Engineer: The target is a PRD domain-containing protein from Bacilli: MNEKVYIEAKECTMEIYEEFRNEQNFTVKQSVAATFEESIFPMKKDKVEYTSVFLNLALICLKHGFMPNYILNRIEKIKKQPLKNLSSAEISQYNEDLTEIDNLLSQGDFEIDKDDIYLLRVNMLLGE

The starting design is a 92-residue minibinder: MREANERFIANVDMSEEDREFFKQVYARVEGFARGVENGPDPGARAEFLGRLKYALKLFIKELEKLKPEVGDTKYVEELQAALRAELARLNQ

Structure prediction before any mutation:
């Protein structure tokens, strides 16, 4: 059993995001959307991996002053169903990420992003 | 790339889950390639090009992970070579 699934998924998410940003010269919004699509595409991820992807993407968005609706809606679901049975290392990082997200949301220094193009891509990939 | 992918799918002894995964990866590569060719404006085509390059890199990487799990790597290596050639062409 891998005791670092949350942390490894977080690292992988950042690697994918940075590749789109730096190698493909995508905007932040484009990189977030592409990273999400690549992170969920190959196979259904378990709940721990999925949570790590969404929290990491939410942090990226908030630090750049925006929050897509599709990510915000997923953050709300994650907060209602907190992860259980994480390793000690994972619990610390998970709680730090949630706390930072809550702080940034409370500060309100971001705009809700209603870009239908990215929402449409998410729905196509998820079958929604 | 198509012929190399068809030989890979037909000849490599992998699980059905892996076989389906690699079929889906190839299908995404083809879809992004169509977007590069047929995208409605230069911005859309550039975005599809970035997605295509990433998808090719991912495919090569996932094939590398498969190598220790199969006995004969010939078809895997042939596909990787075709994918690397396509990526090099796109980067010129």
């Amino acid at each position: 059993m891998n005791e670092k699934v949350y942390i490894e998924a977080k690292e992988c998410t950042m690697e994918i995001y940075e590749e789109f940003r730096n190698e493909q010269n995508f905007t932040v919004k484009q990189s977030v959307a592409a990273t999400f699509e690549e992170s969920i595409f190959p196979m259904k991820k378990d709940k721990v991996e999925y949570t790590s992807v969404f929290l990491n993407l939410a942090l990226i968005c908030l630090k750049h002053g925006f929050m897509p609706n599709y990510i915000l809606n997923r953050i709300e679901k994650i907060k209602k169903q907190p992860l259980k049975n994480l390793s000690s290392a994972e619990i610390s990082q998970y709680n730090e990420d949630l706390t930072e997200i809550d702080n940034l949301l409370s500060q309100g220094d971001f705009e809700i992003d209603k870009d239908d193009i990215y929402l449409l891509r998410v729905n196509m990939l998820l079958g929604e | 790339m198509r012929e190399a992918n068809e030989r890979f799918i037909a000849n490599v002894d992998m699980s059905e889950e892996d076989r389906e995964f690699f079929k889906q990866v190839y299908a995404r590569v083809e879809g992004f390639a169509r977007g590069v060719e047929n995208g409605p404006d230069p911005g859309a085509r550039a975005e599809f090009l970035g997605r295509l390059k990433y998808a090719l890199k991912l495919f090569i990487k996932e094939l590398e992970k498969l190598k220790p799990e199969v006995g004969d790597t010939k078809y895997v290596e042939e596909l990787q070579a075709a994918l690397r050639a396509e990526l090099a062409r796109l980067n010129q």

How does it sit?

Analyst: It rests on its second and third helices. In helix 2, Phe21 meets target Pro42, Gln24 and Arg28 lie against target Phe41, and Arg28 pairs with target Glu38. In helix 3, Arg51 reaches past target Phe20 and Phe26 to form salt bridges with Glu37 and Glu38. Tyr54 covers target Ile16 and Phe20, Glu47 pairs with target Arg121, and Lys57 with target Glu19. All structures and outcomes here are computed predictions, plausible but unverified by measurement.

Engineer: How do F21Y and A55S change predicted binding?

Analyst: They boost it, and this becomes the current lead. Tyr21 lies against target Pro42 as phenylalanine did, Ser55 makes no lasting contact, and Glu47 loses its salt bridge to target Arg121. Each mutation adds a hydroxyl, but the contacts don't explain the gain.

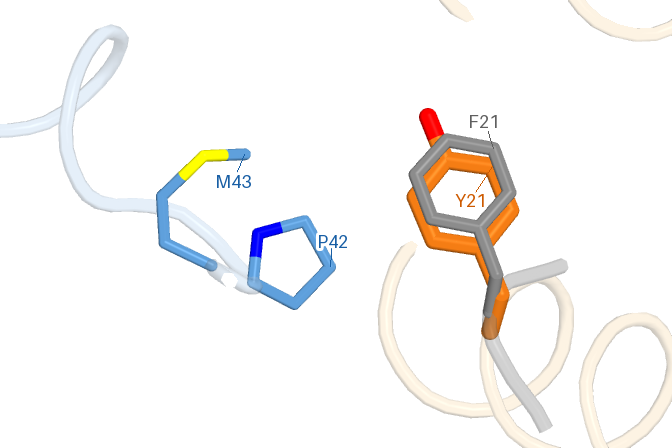
F21Y near target Pro42 and Met43, with the old side chain gray, the new one orange and target residues blue. Only one of the repeated predictions is pictured each time, with dashes for its possible hydrogen bonds; the text counts only contacts that most of the models share.

Engineer: Would E17W, Q24M, E47Q and R51F make it a worse binder or a better one?

Analyst: Far worse, by prediction, with no reliable placement on the target. In the lead, Glu17 pairs with target Lys44, Gln24 meets target Phe41, and Glu47 hydrogen-bonds to target Gln30. Phenylalanine cannot reproduce Arg51's salt bridges, a plausible cause, though the other mutations may contribute.

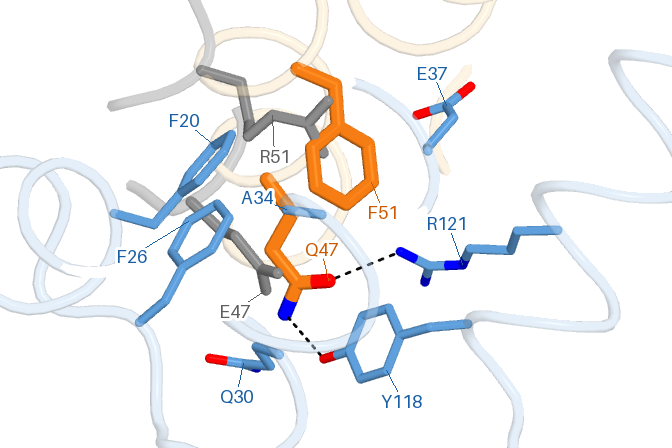
R51F and E47Q among target Phe20, Phe26, Gln30, Glu37 and Arg121.

Engineer: Up, down or flat: expected binding after E47T and K53S?

Analyst: Sharply down, and the model cannot settle on a pose. Glu47 reached target Phe26 and Gln30, while Lys53 lay against target Gln24. Both replacements are shorter and less favorable in a helix, so they may simply fall short of those partners.

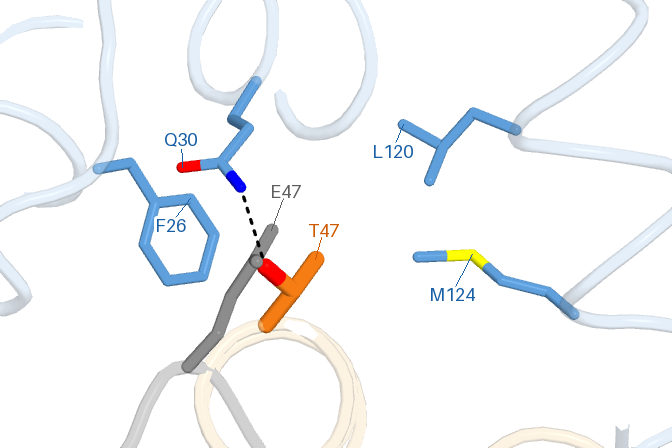
E47T with target Phe26, Gln30, Leu120 and Met124.

Engineer: Is predicted binding diminished with R28Q, E47M, R51K and K53M?

Analyst: Yes, greatly, leaving no dependable pose. Gln28 lacks the charge that paired with target Glu38, and methionines replace the polar groups near target Gln30 and Gln24. Lys51 stays positive but lacks arginine's broad guanidinium group, which suits neighboring glutamates. The blame can't be divided.

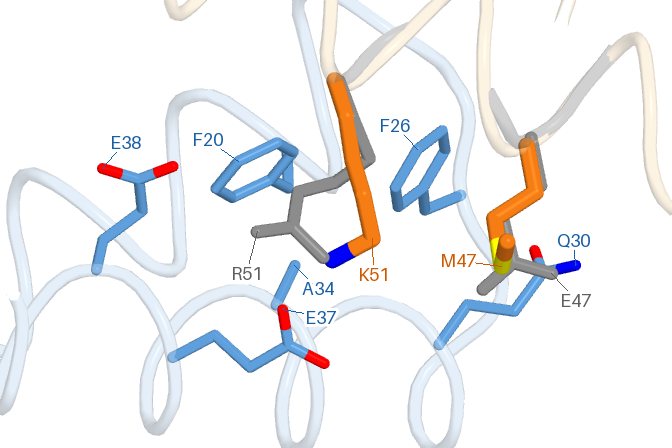
R51K and E47M laid onto the lead's pose, near target Phe20, Phe26, Gln30, Glu37 and Glu38.

Engineer: Would Q24P, R28M, R51Q and Y54W help or hurt?

Analyst: They are predicted to hurt badly, and no convincing complex forms. Both arginines facing the target's acidic patch become neutral. Proline may also distort helix 2 beside target Phe41, and tryptophan needs more room than Tyr54 did against target Phe20.

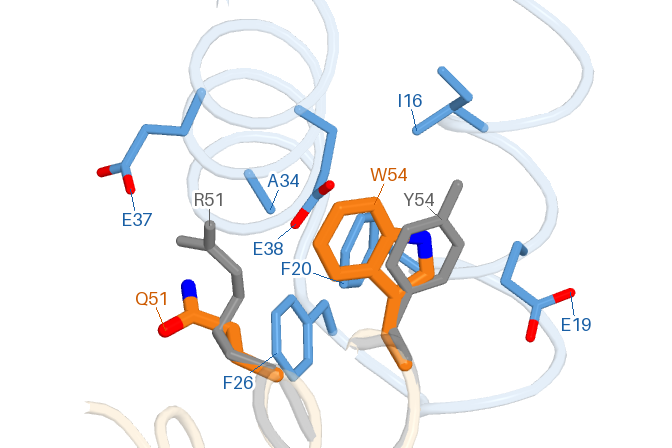
R51Q and Y54W laid onto the lead's pose, near target Ile16, Glu19, Phe20, Glu37 and Glu38.

Engineer: What do A44E, E47W and L58F do to modelled binding?

Analyst: They improve it, and all three go into the current lead. Trp47 keeps contact with target Phe26 and Gln30 and spreads onto Ala33, Ala34, Tyr118 and Arg121. A broad ring seems to suit this partly aromatic surface. Glu44 only grazes target Ile117 and Tyr118, and Phe58 brushes target Phe41 where leucine brushed Glu38. The gain comes despite Arg51 nearing the like-charged target Arg121. Tryptophan is the likeliest contributor, but it isn't isolated.

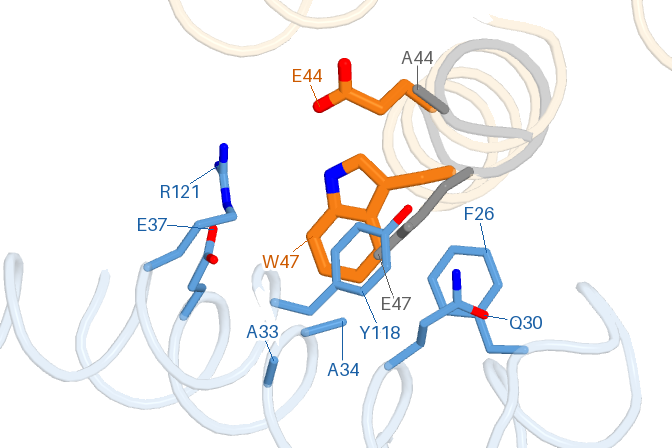
E47W and A44E by target Phe26, Gln30, Ala33, Ala34, Tyr118 and Arg121.

Engineer: Worse or better with G50N and K53H?

Analyst: Much worse in the model. Gly50 sat just within reach of target Phe20, Gln24 and Phe26. Asn50 hydrogen-bonds to that glutamine and presses on Phe26, but His53 loses lysine's contact with the glutamine and the binder shifts. Arg51 stops nestling against target Phe26 and Glu37, and Arg28 trades target Glu38 for Glu37. A side chain at position 50 may wedge the surfaces out of register.

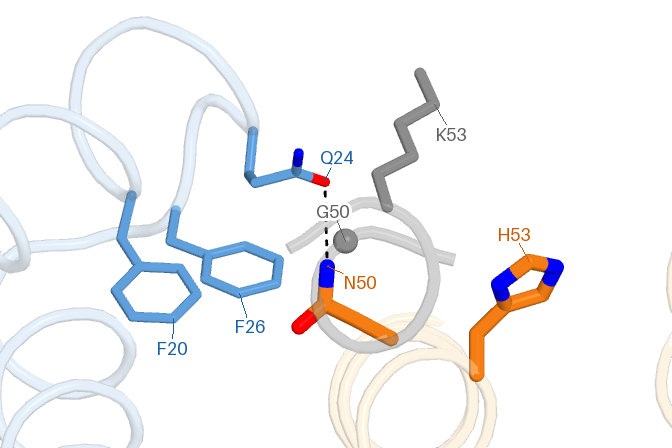
G50N and K53H beside target Phe20, Gln24 and Phe26.

Engineer: Up, down or flat after F22Y and T73V?

Analyst: Essentially flat, by prediction, so neither is kept. Neither position holds a lasting target contact before or after. Trp47 slips off target Ala33 and Ala34 with little apparent cost.

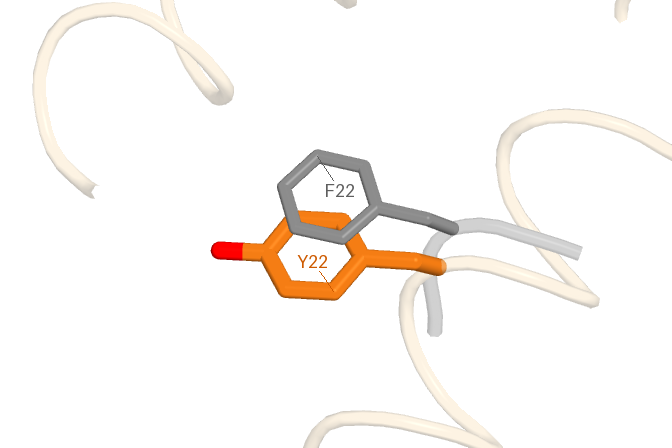
F22Y, with no target residue close enough to be drawn.

Engineer: Do G50H, R51M and K53Y diminish expected binding?

Analyst: Yes, severely, and the placement becomes uncertain. Methionine could mimic Arg51's greasy stem against target Phe20 and Phe26, but not its pairing with Glu37 and Glu38. Rings at positions 50 and 53 may also crowd target Gln24.

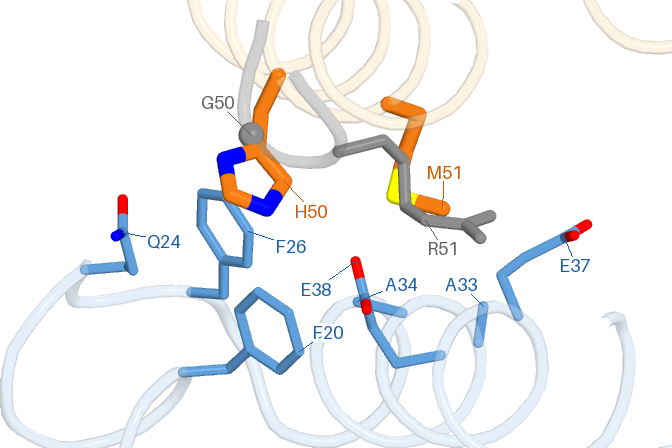
R51M and G50H near target Phe20, Gln24, Phe26, Glu37 and Glu38.

Engineer: Would V25I and Y54G help or hurt?

Analyst: The prediction is that they hurt greatly, with no trustworthy pose. Glycine removes the side chain covering target Ile16, Glu19, Phe20 and Glu38, and may loosen the helix. Ile25 also adds bulk where valine already met target Phe41.

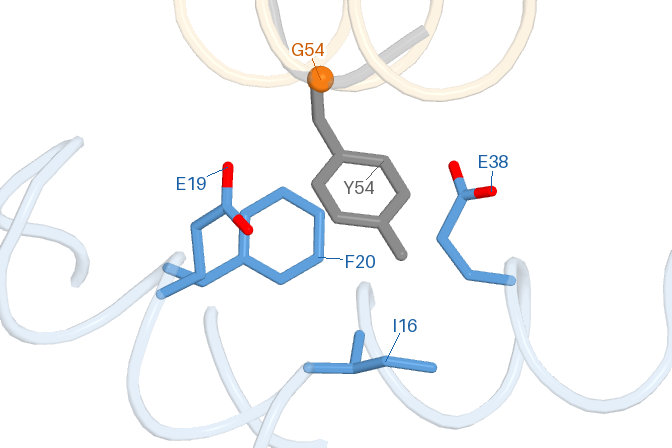
Y54G laid onto the lead's pose, by target Ile16, Glu19, Phe20 and Glu38.

Engineer: How do V25I, R28N and G50Q change predicted binding?

Analyst: They erode it heavily, and the binder finds no definite position. Asn28 is short and neutral, unlike the arginine that spanned target Phe41 and Glu38. Gln50 may crowd target Phe26, and Ile25 again enlarges the side chain facing Phe41. Any of these could be responsible.

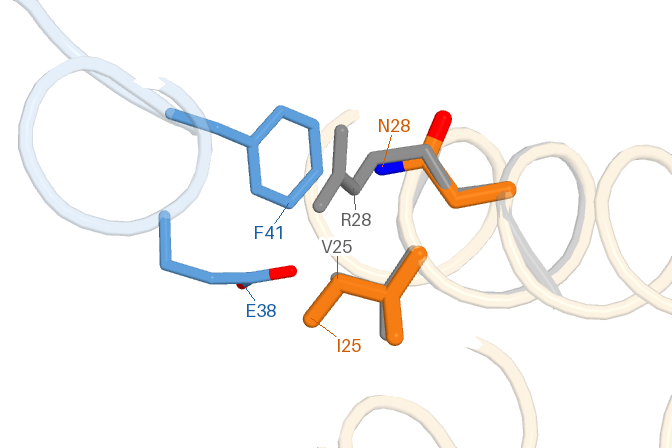
R28N and V25I laid onto the lead's pose, by target Glu38 and Phe41.

Engineer: Would Y54V and P68K make it worse or better?

Analyst: Worse, as modelled. Val54 still touches target Glu19, Phe20 and Glu38 but misses Ile16, and Trp47 loses target Ala33. Position 68 stays clear of the target. Thinner packing could explain the drop, but so could an effect of replacing proline on the binder's fold.

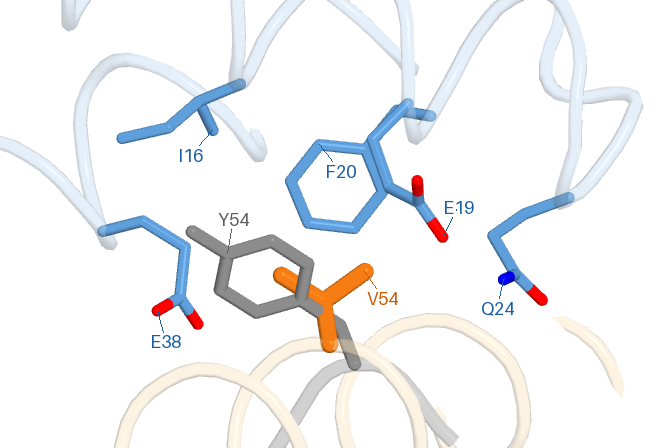
Y54V with target Ile16, Glu19, Phe20, Gln24 and Glu38.

Engineer: Up, down or flat after E17Q, F32V, G43A and E44K?

Analyst: Predicted binding is far down. Position 17 has no lasting contact in the current lead or the variant. Val32 and Ala43 lose faint contacts with target Glu38 and Tyr118, respectively, while Lys44 settles against that tyrosine. Arg28 and Trp47 gain hydrogen bonds to the target backbone, but Arg51 leaves target Phe26 and Lys53 leaves target Gln24. Small changes at the rim may be disturbing the center.

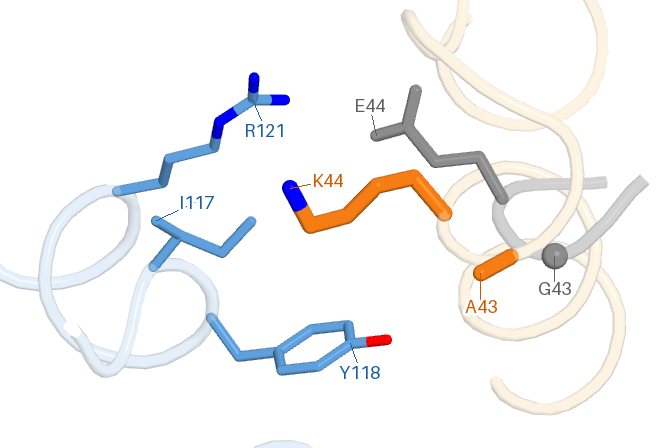
E44K and G43A near target Ile117, Tyr118 and Arg121.

Engineer: Is modelled binding diminished with Y21F, R28Q and K57S?

Analyst: Yes, drastically, with no credible pose. Phe21 already met target Pro42 in the starting design, so suspicion falls more on the lost charges: Arg28 paired with target Glu38, and Lys57 with target Glu19.

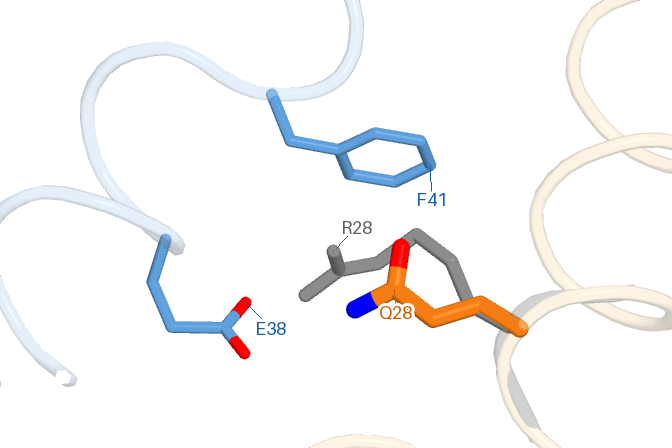
R28Q laid onto the lead's pose, beside target Glu38 and Phe41.

Engineer: Would Y54V, E62K, E77D and A88E help or hurt?

Analyst: They are predicted to help, and all four join the current lead. Val54 keeps target Glu19 and Phe20, trading Ile16 and Glu38 for Gln24. Ser55 now hydrogen-bonds to target Glu38, Lys57 lies along target Glu19, and Arg28 switches to target Glu37, though Arg51 leaves target Phe26. Lys62 skims target Glu38, replacing a like charge with a complementary one, while Asp77 and Glu88 make no lasting contact. Y54V fared worse alongside P68K, so its companions seem to matter.

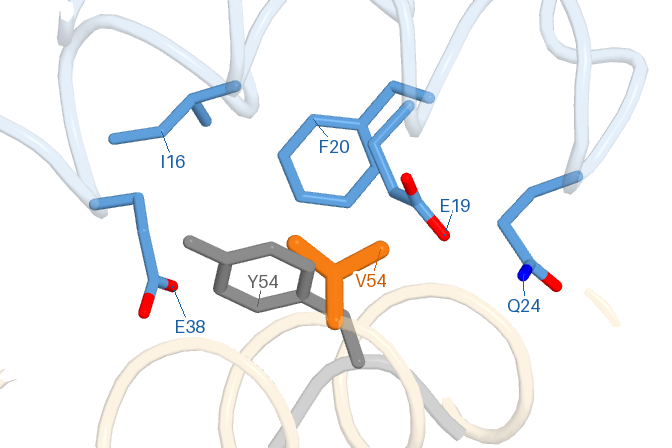
Y54V among target Ile16, Glu19, Phe20, Gln24 and Glu38.

Engineer: What do W47Q and K57Y do to expected binding?

Analyst: They weaken it. Gln47 only brushes target Phe26 and Gln30, giving up tryptophan's reach to Ala34 and Tyr118. Tyr57 still lies against target Glu19 but cannot form the salt bridge. Phe48 gains target Leu125 and Arg51 regains target Phe26, apparently too little compensation.

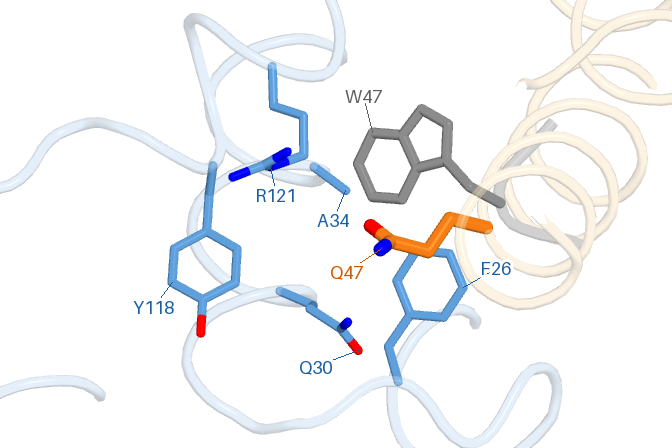
W47Q near target Phe26, Gln30, Ala34, Tyr118 and Arg121.

Engineer: Worse or better with K53R, S55N and K62R?

Analyst: Worse, the model says. Arg53 adds a hydrogen bond to target Gln24, Asn55 keeps serine's bond to target Glu38, and Arg62 loses only a faint touch there. Arg28 even regains its salt bridge to that glutamate. The contacts don't account for the decline.

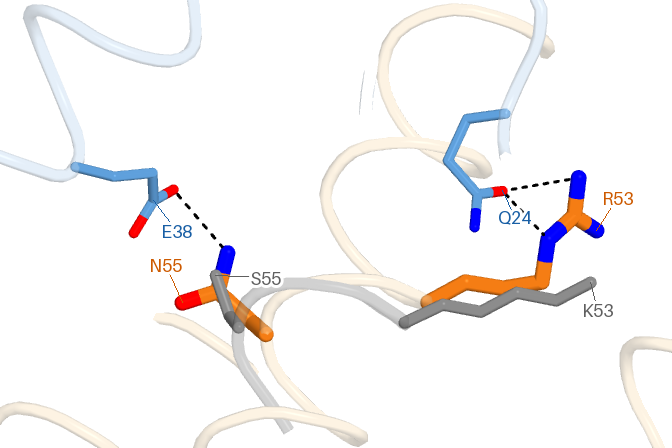
K53R and S55N with target Gln24 and Glu38.

Engineer: Which design comes out best?

Analyst: The one from the fifteenth round, carrying F21Y, A44E, E47W, Y54V, A55S, L58F, E62K, E77D and A88E. It is predicted to bind far better than the start, with a confidently modelled interface.

Its sequence is: MREANERFIANVDMSEEDREYFKQVYARVEGFARGVENGPDPGERAWFLGRLKVSLKFFIKKLEKLKPEVGDTKYVDELQAALRAELERLNQ

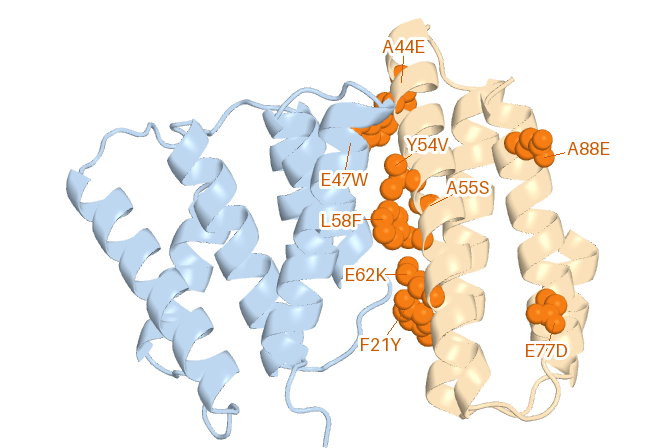
The final complex, with the target pale blue, the binder pale orange and side chains that differ from the start as orange spheres.

Engineer: What does this target want from a binder?

Analyst: The predictions favor positive side chains facing its glutamates: Arg28 and Arg51 at target Glu37, Lys57 at target Glu19, and Lys61 at target Glu15. Ser55 offers a small hydrogen-bond donor to target Glu38.

Around these they favor close packing: a large aromatic at 47 over target Phe26 and Tyr118, Phe58 against target Ile16, and Tyr21 on target Pro42. Position 54 suits a side chain covering target Phe20, either tyrosine or, in the right company, valine.

They argue against replacing Arg28, Arg51, Lys53 or Lys57, enlarging Val25 or Gly50, or stripping position 54 to glycine. Every such variant fared worse, though always with other mutations present, so each warning is an inference.